# Swaps in a nanobody against a Microbacterium DUF488 protein

The target is a DUF488 domain-containing protein from Microbacterium.

Target sequence: MIGIGYEGLSGDQLVASLKAEGIEVLVDVRLTPLSRKPGLSKRALSAALTAAGIRYVHDRRLGNPKENRSAYADAASEDGVAARARYRELISGGEGADAVRELAALAEEHAVAVLCFEADQTHCHREQVIAAVKEVVTSVLV

Starting nanobody, numbered sequentially rather than by an antibody scheme: QVQLQESGGGLVQAGGSLRLSCAASGNTRSLRIIGWYRQAPGKEREFVAAILGPDDTIYADSVKGRFTISRDNAKNTVYLQMNSLKPEDTAVYYCASVFKDYWGQGTQVTVSS

Structure prediction before any mutation:
């Protein structure tokens, strides 16, 4: 399972990258999948991926609230640490935890990529989504 | 349906090496994530290592640098190479597809001092 950001990519470049990686399912973790770039809104992206034989899934339960996003730019700041802690708690219970388990099950069967905007994964909540899926694997204790 | 079978366990002296194999049969296309787990007598089962993709592996801290997980897709087999074995590595080792709840029967590894 990999992360991918569309920052600096066209819709065609994104699809080409996913095909080159052999991705079968793209999971869009944007809270609101809107973009001013052609082909990167939910509807346009879904159509382009379907034409390329890639399944598109939008999972709003894994979205990062708008007010929580800007602090991700500086991971070492107090605000950056706090924002990451808020997001981690958000996906640790309820619908967020359900979404993580469903994503993990999907990744067991398919080549999955997790999509958000930022090219740098350390500036995006998708890094924490990927880490949470790995936690499910490592936390299987009897 | 999938079946997992471990092999390669045995008795080895401390500092020695073993290679465990996890052979998968049935519909193996759904087995992208395979892990190794171990259980010592009187202890809870614990995570050892997992392979999630060609370059995507995870190790427990206690085995990093000593154990290597690898996969041969042509043989539908996952390997655990265990080097520099210690007495505390003594356990029954299981391979598993955890999300599908498929578990092997286990293979005993005994490391003598």
């Amino acid at each position: 399972m990999i992360g991918i950001g569309y920052e600096g990519l066209s819709g065609d470049q994104l699809v080409a990258s996913l095909k080159a990686e052999g991705i079968e399912v793209l999971v869009d973790v944007r809270l609101t999948p809107l973009s001013r770039k052609p082909g990167l809104s939910k509807r346009a992206l879904s159509a382009a991926l379907t034409a390329a034989g890639i399944r598109y899934v939008h999972d709003r339960r894994l979205g990062n609230p708008k007010e929580n996003r800007s602090a991700y730019a500086d991971a070492a700041s107090e605000d950056g640490v706090a924002a990451r802690a808020r997001y981690r708690e958000l996906i640790s219970g309820g619908e967020g935890a359900d979404a993580v388990r469903e994503l993990a099950a999907l990744a067991e069967e398919h080549a999955v990529a997790v999509l958000c905007f930022e090219a740098d994964q350390t500036h995006c909540h998708r890094e924490q989504v990927i880490a949470a899926v790995k936690e499910v694997v490592t936390s299987v204790l009897v | 349906q999938v079946q997992l079978q471990e092999s390669g366990g045995g008795l080895v002296q401390a500092g020695g090496s073993l290679r465990l194999s996890c052979a998968a049969s049935g519909n193996t296309r759904s087995l992208r994530i395979i892990g190794w787990y171990r259980q010592a007598p009187g202890k809870e089962r614990e995570f050892v290592a997992a392979i999630l993709g060609p370059d995507d592996t995870i190790y427990a801290d206690s085995v990093k640098g000593r154990f290597t997980i690898s996969r041969d897709n042509a043989k539908n087999t996952v390997y655990l190479q265990m080097n520099s074995l210690k007495p505390e590595d003594t356990a029954v080792y299981y391979c598993a597809s955890v999300f599908k709840d498929y578990w092997g029967q286990g293979t005993q590894v005994t490391v003598s001092s």

All structures and outcomes here are computed predictions, untested by experiment.

## Trial 1: tyrosine in place of both Ile58 and Phe99

The binder's Ile58, in CDR2, rests on target Lys134 and Thr138. Its Phe99, in CDR3, lies against target Ala104, Glu108, Val136 and Val137. Our calculations indicate that tyrosine at both positions strongly disfavors complex formation, so the start remains the working design. No reliable pose emerges. Bulk at 58 or a hydroxyl in the largely nonpolar site at 99 could be responsible.

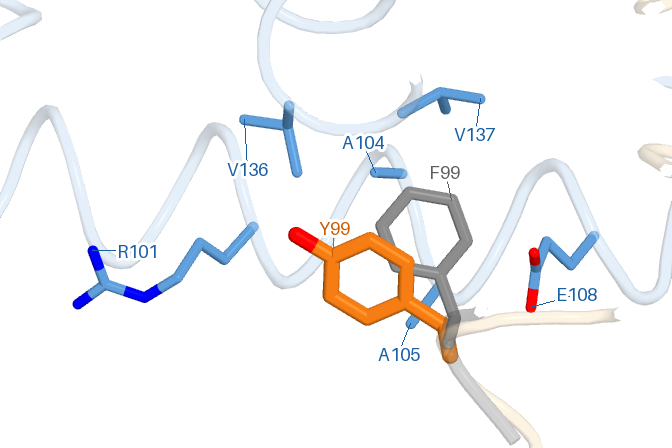
Tyrosine (orange) in place of Phe99 (gray), with target Ala104, Glu108, Val136 and Val137 (blue). Here and below, any dashes link polar atoms that lie close in one sampled model; the description keeps to bonds found in a majority of the models.

## Trial 2: aspartate in place of Arg32

Arg32 in CDR1 lies along target residues Glu108 to Ala111, hydrogen bonding to the backbones of Glu108 and His110. Predicted affinity with aspartate here is sharply reduced, and the swap is dropped. The binder cannot be placed with confidence. A carboxylate is probably repelled by target Glu108 and Glu109.

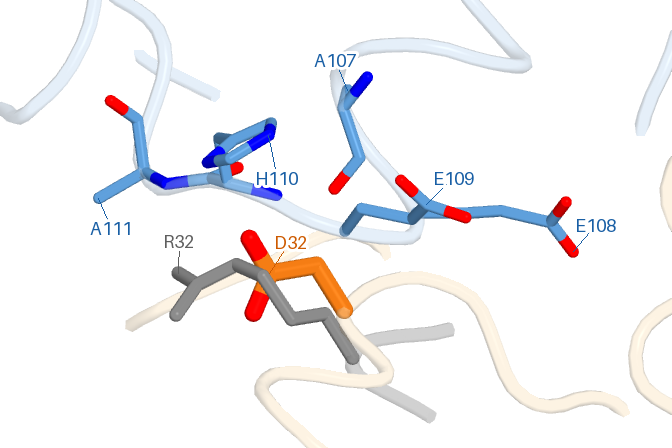
Aspartate in place of Arg32, with target Glu108, Glu109 and His110.

## Trial 3: aspartate in place of Arg29, proline in place of Ser30

Both CDR1 residues graze target Glu109, and Ser30 also brushes Glu108. On this prediction, the pair would leave binding about the same, and neither is kept. Asp29 has no lasting contact and Pro30 only skims target Glu108, suggesting there is little to lose here.

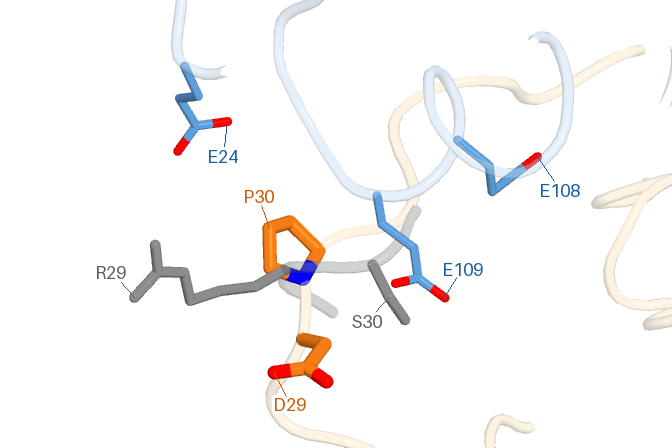
Aspartate in place of Arg29 and proline in place of Ser30, with target Glu24, Glu108 and Glu109.

## Trial 4: isoleucine in place of Ser30, valine in place of Ile58

The binder's Ser30 is peripheral, while its Ile58 meets target Lys134 and Thr138. Compared with the working design, the variant produces roughly equivalent modelled binding and is set aside. Val58 retains only Thr138, and binder Arg32 loses its bond to target His110. Gains elsewhere, including a salt bridge from binder Arg29 to target Glu24, may compensate.

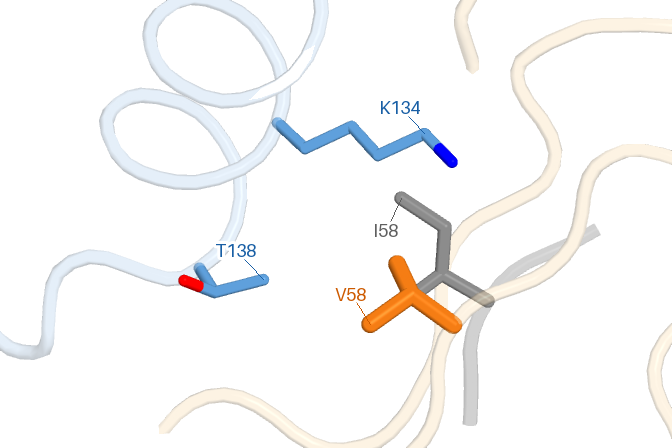
Valine in place of Ile58, with target Lys134 and Thr138.

## Trial 5: tyrosine in place of Asp56

Asp56 in CDR2 forms a salt bridge with target Lys134. Between the tyrosine variant and the working design, the predicted advantage goes to the working design. The variant's pose is uncertain, but losing the charge pair is a plausible cause.

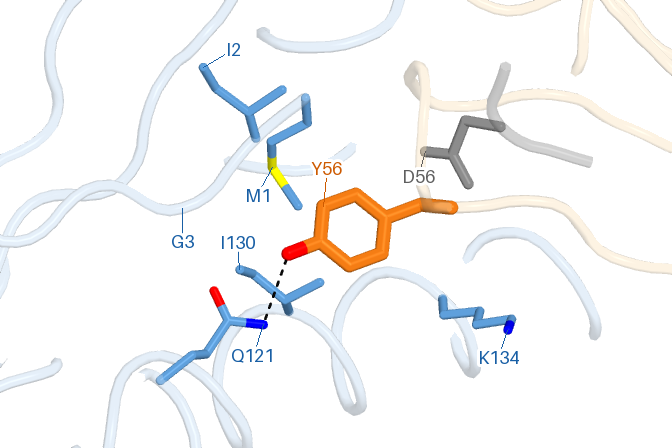
Tyrosine in place of Asp56, with target Met1, Ile130 and Lys134.

## Trial 6: aspartate in place of Arg32, glycine in place of Leu52

The binder's Arg32 holds the target's Glu108 to Ala111 stretch, and Leu52 in CDR2 lightly contacts target Met1, Lys134 and Val137. Our calculations indicate that these swaps strongly disfavor the complex, and both are discarded. There is no dependable pose. Aspartate alone is already very costly, so glycine's effect cannot be read.

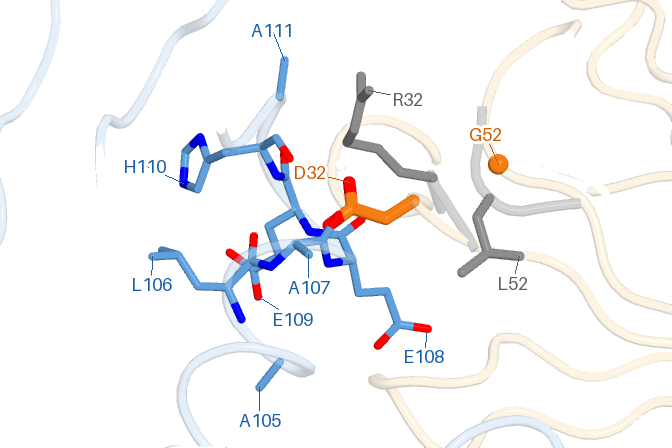
Aspartate in place of Arg32 and glycine in place of Leu52, laid onto the earlier design's pose, with target Glu108, Glu109 and His110.

## Trial 7: proline in place of Ala50

Ala50 in CDR2 just reaches target Val137. Computed affinity after the swap is reduced, so alanine stays. No convincing pose is available to explain this. Proline lacks an amide hydrogen and may distort the strand leading into the loop.

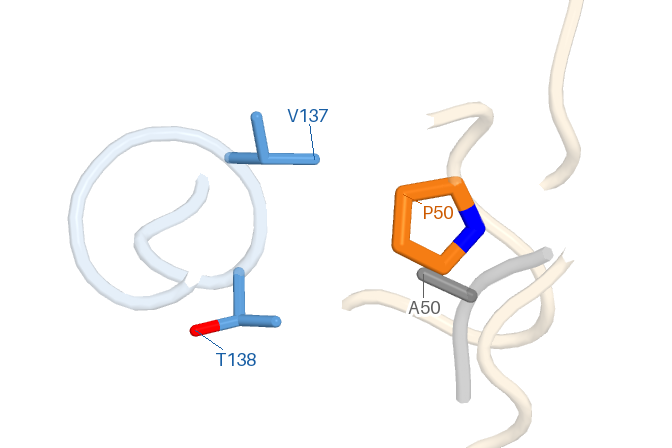
Proline in place of Ala50, with target Val137 and Thr138.

## Trial 8: proline in place of Ser30, serine in place of Leu52

Both binder residues make only glancing contacts, Ser30 with target Glu108 and Glu109, and Leu52 with target Met1, Lys134 and Val137. On this prediction, the pair would make binding much weaker, and it is rejected. The pose is unresolved. Since Pro30 is tolerated in trial 3, suspicion falls on the loss of the nonpolar leucine.

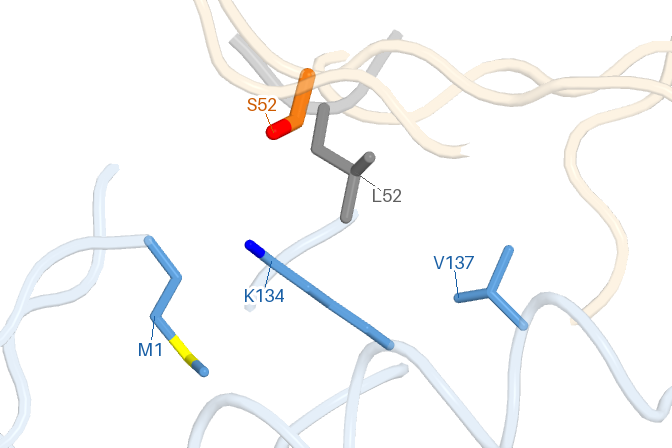
Serine in place of Leu52, with target Met1, Lys134 and Val137.

## Trial 9: phenylalanine in place of Pro54, histidine in place of Lys100

Pro54 in CDR2 has no stable contact, and Lys100 in CDR3 forms a salt bridge with target Glu109. Compared with the working design, the variant produces much tighter predicted binding. Both swaps are carried forward.

Phe54 settles against target Met1, Ile2, Ile23 and Ala111. His100 touches target Ala105 and hydrogen bonds to Glu108 and Glu109, while the binder's backbone at 98, 99 and 100 now bonds to Glu108. Covering a nonpolar patch and surrounding a carboxylate with donors could both help, though this trial cannot separate them.

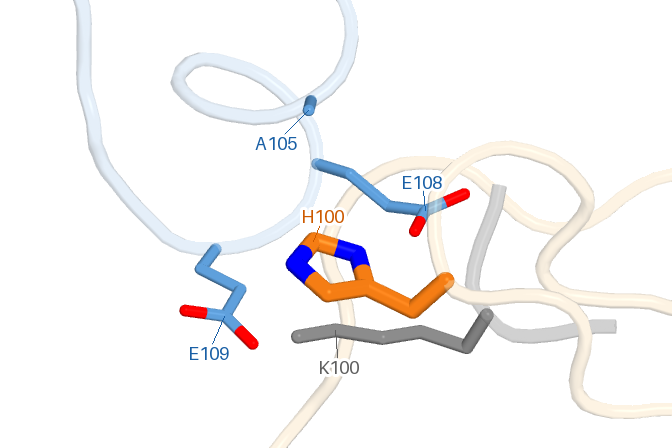
Histidine in place of Lys100, with target Ala105, Glu108 and Glu109.

## Trial 10: methionine in place of Gly53, tyrosine in place of His100

Gly53 in CDR2 skims target Met1, and binder His100 engages target Ala105, Glu108 and Glu109. Against this variant, the working design holds a large predicted advantage and stays. Met53 adds little, Tyr100 contacts only Glu109, and binder Arg32 loses both hydrogen bonds to the target backbone. A poorer hold around Glu108 may explain the result, with either swap contributing.

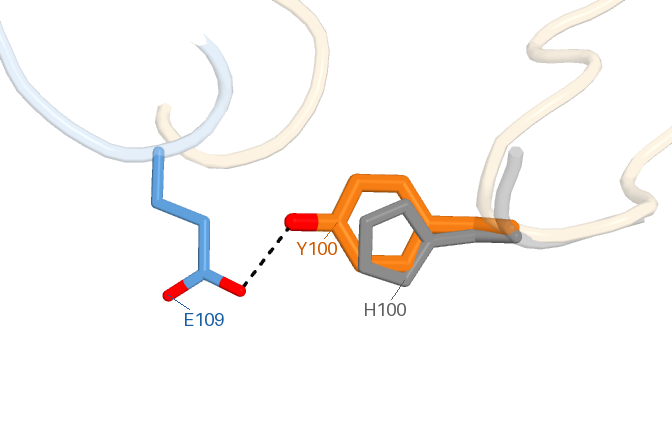
Tyrosine in place of His100, with the old binder laid onto the new pose beside target Glu109.

## Trial 11: asparagine in place of both Ser97 and His100

Both CDR3 residues hydrogen bond to target Glu108, and His100 also leans on Ala105 and Glu109. Our calculations indicate that the asparagines disfavor complex formation, so neither is retained. Both still bond to Glu108, but Asn100 lacks the ring's packing and its bond to Glu109. Bonding to Glu108 alone appears insufficient.

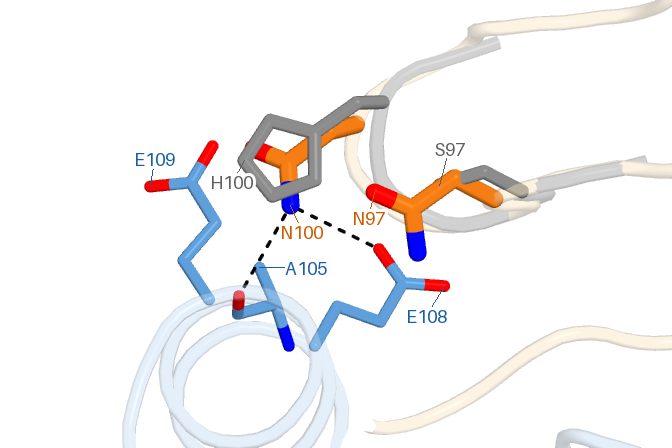
Asparagine in place of Ser97 and His100, with target Ala105, Glu108 and Glu109.

## Trial 12: valine in place of Phe99

The binder's Phe99 now spans target Ala104, Ala105, Glu108, Val136 and Val137. Predicted affinity with valine is improved, and the swap joins the working design. Val99 gives up the two target valines but keeps its backbone bond to Glu108. Binder Leu52 gains a backbone bond with target Met1, and binder Arg29 pairs with target Glu24. Although some packing is lost elsewhere, the smaller residue may let the binder seat better.

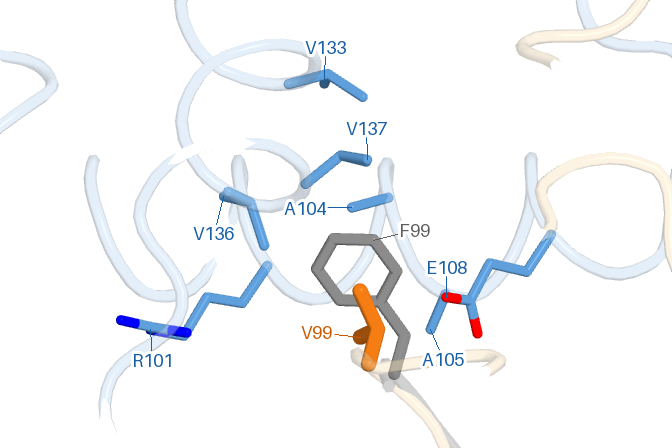
Valine in place of Phe99, with target Ala104, Ala105, Glu108, Val136 and Val137.

## Trial 13: valine in place of Ile33, tyrosine in place of Phe54

Ile33 in CDR1 contacts target Ala107, Glu108 and Val137, while binder Phe54 covers the target's Met1 patch. On this prediction, the swaps would make binding far weaker, and both are dropped. Val33 loses Ala107. Tyr54 bonds to the backbone of target Glu21 but leaves Met1 and Ala111, and the binder's backbone bonds at 52 and 98 disappear. Either change may unsettle a close nonpolar fit.

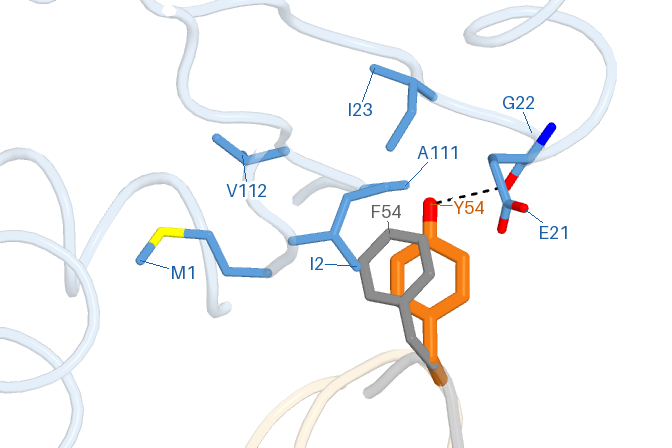
Tyrosine in place of Phe54, with target Met1, Ile2, Glu21 and Ile23.

## Trial 14: glutamate in place of Ser30

The binder's Ser30 now has no persistent contact. Glutamate versus the working design is a near tie in predicted binding, so serine stays. Glu30 only brushes target Glu108 and Glu109, probably too loosely for its charge to matter.

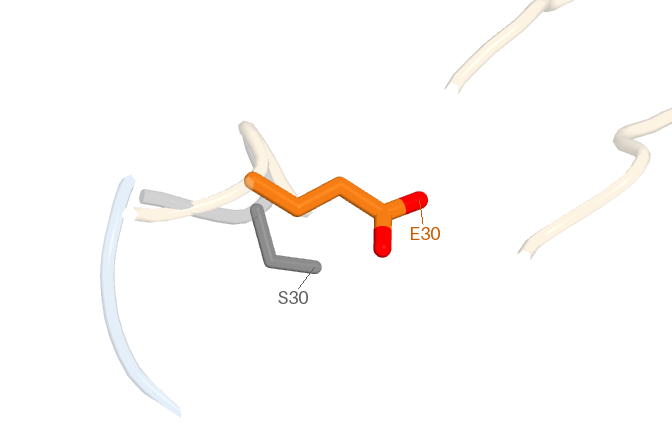
Glutamate in place of Ser30, with no target residue close enough to draw.

## Trial 15: arginine in place of His100

The binder's His100 rests on target Ala105 and Glu109 and bonds to Glu108 through both backbone and side chain. Our calculations indicate that arginine disfavors the complex, and histidine remains. Arg100 forms a salt bridge with Glu109, but the bonds from binder positions 98 and 100 to Glu108 vanish. As with the original lysine, charge pairing seems a poor substitute for that network.

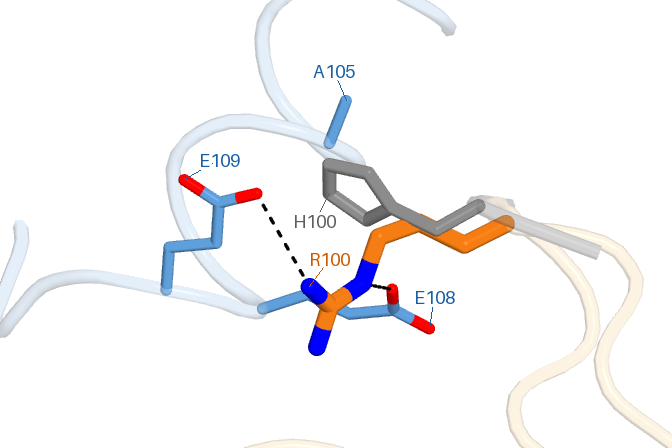
Arginine in place of His100, with target Ala105, Glu108 and Glu109.

## Trial 16: alanine in place of Ser97

The binder's Ser97 hydrogen bonds to target Glu108. Computed affinity with alanine is improved, and the swap enters the working design. Ala97 sits against Glu108, binder Ile33 gains a backbone-to-backbone bond with that residue, and binder Arg29 bonds to target His110. With other donors already serving Glu108, the hydroxyl may be dispensable, and removing it may let CDR1 fit more closely.

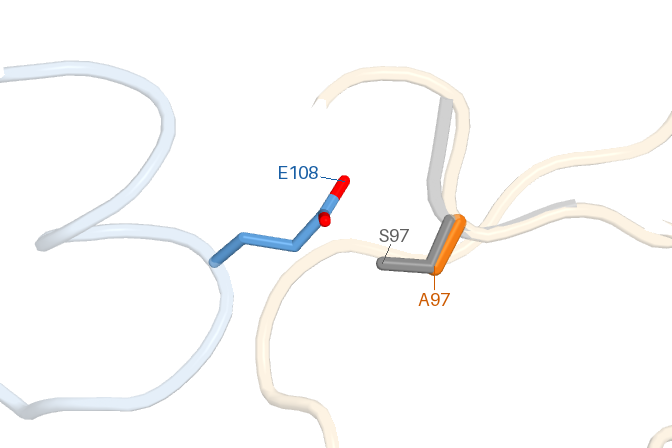
Alanine in place of Ser97, with target Glu108.

## Trial 17: leucine in place of Phe54

The binder's Phe54 covers target Met1, Ile2, Ile23 and Ala111. Predicted affinity with leucine is reduced, so phenylalanine is kept. Leu54 finds no stable contact, which suggests that this patch needs the ring's reach and breadth as well as nonpolar character.

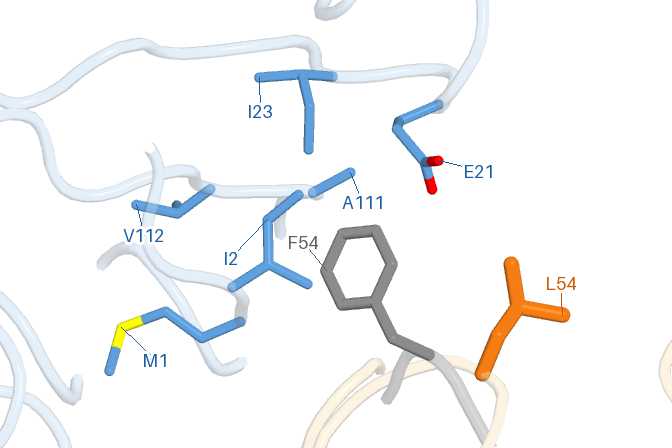
Leucine in place of Phe54, with target Met1, Ile2, Ile23 and Ala111.

## Trial 18: tyrosine in place of His100

The binder's His100 still bonds to target Glu108 and touches Ala105 and Glu109. On this prediction, tyrosine would make binding much weaker, and it is rejected. Tyr100 bonds to Glu109 and the Ala105 backbone but no longer to Glu108, and the binder's backbone bonds at 33 and 52 are lost. The larger ring probably shifts the binder out of position.

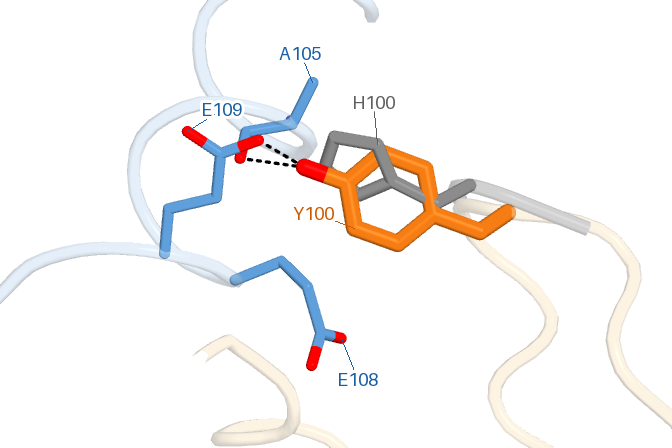
Tyrosine in place of His100, with target Ala105, Glu108 and Glu109.

## The final design

The best design has phenylalanine in place of Pro54, alanine in place of Ser97, valine in place of Phe99 and histidine in place of Lys100. It is predicted to bind far better than the start, with a confidently modelled interface.

Final sequence: QVQLQESGGGLVQAGGSLRLSCAASGNTRSLRIIGWYRQAPGKEREFVAAILGFDDTIYADSVKGRFTISRDNAKNTVYLQMNSLKPEDTAVYYCAAVVHDYWGQGTQVTVSS

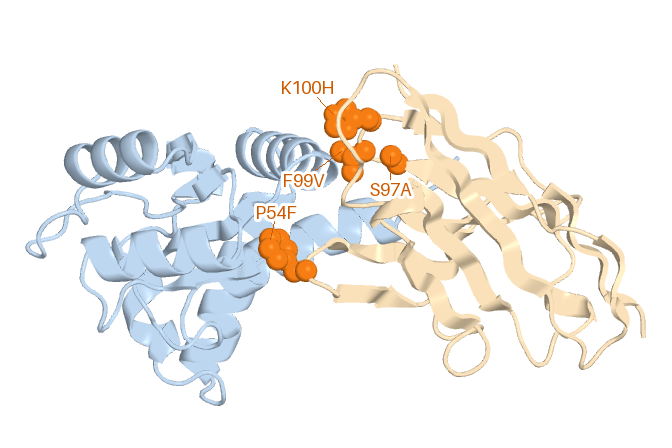
The final complex, with the target pale blue, the binder pale orange and side chains that differ from the start as orange spheres.

## What this target wants

The predictions favor a binder that encloses target Glu108, with backbone hydrogen bonds from binder positions 32, 33 and 98 to 100. In CDR3 they prefer a small alanine at 97, a compact valine at 99 and histidine at 100, which both packs and bonds.

Around that core, they favor phenylalanine at 54 on the target's nonpolar Met1, Ile2, Ile23 and Ala111, arginine at 32 beside the target's glutamates, and aspartate at 56 opposite target Lys134. The binder's nonpolar Ile33 and Leu52 also look worth keeping, though the evidence comes only from paired swaps. Its untested framework aromatics Tyr37, Phe47 and Trp103 meet target Val137, Thr138 and Val140. Binder position 30 appears tolerant.

The predictions argue against aspartate at 32, proline at 50, leucine at 54, tyrosine at 56, and arginine or tyrosine at 100. They also caution against gaining a side-chain contact at the cost of backbone hydrogen bonds to the target.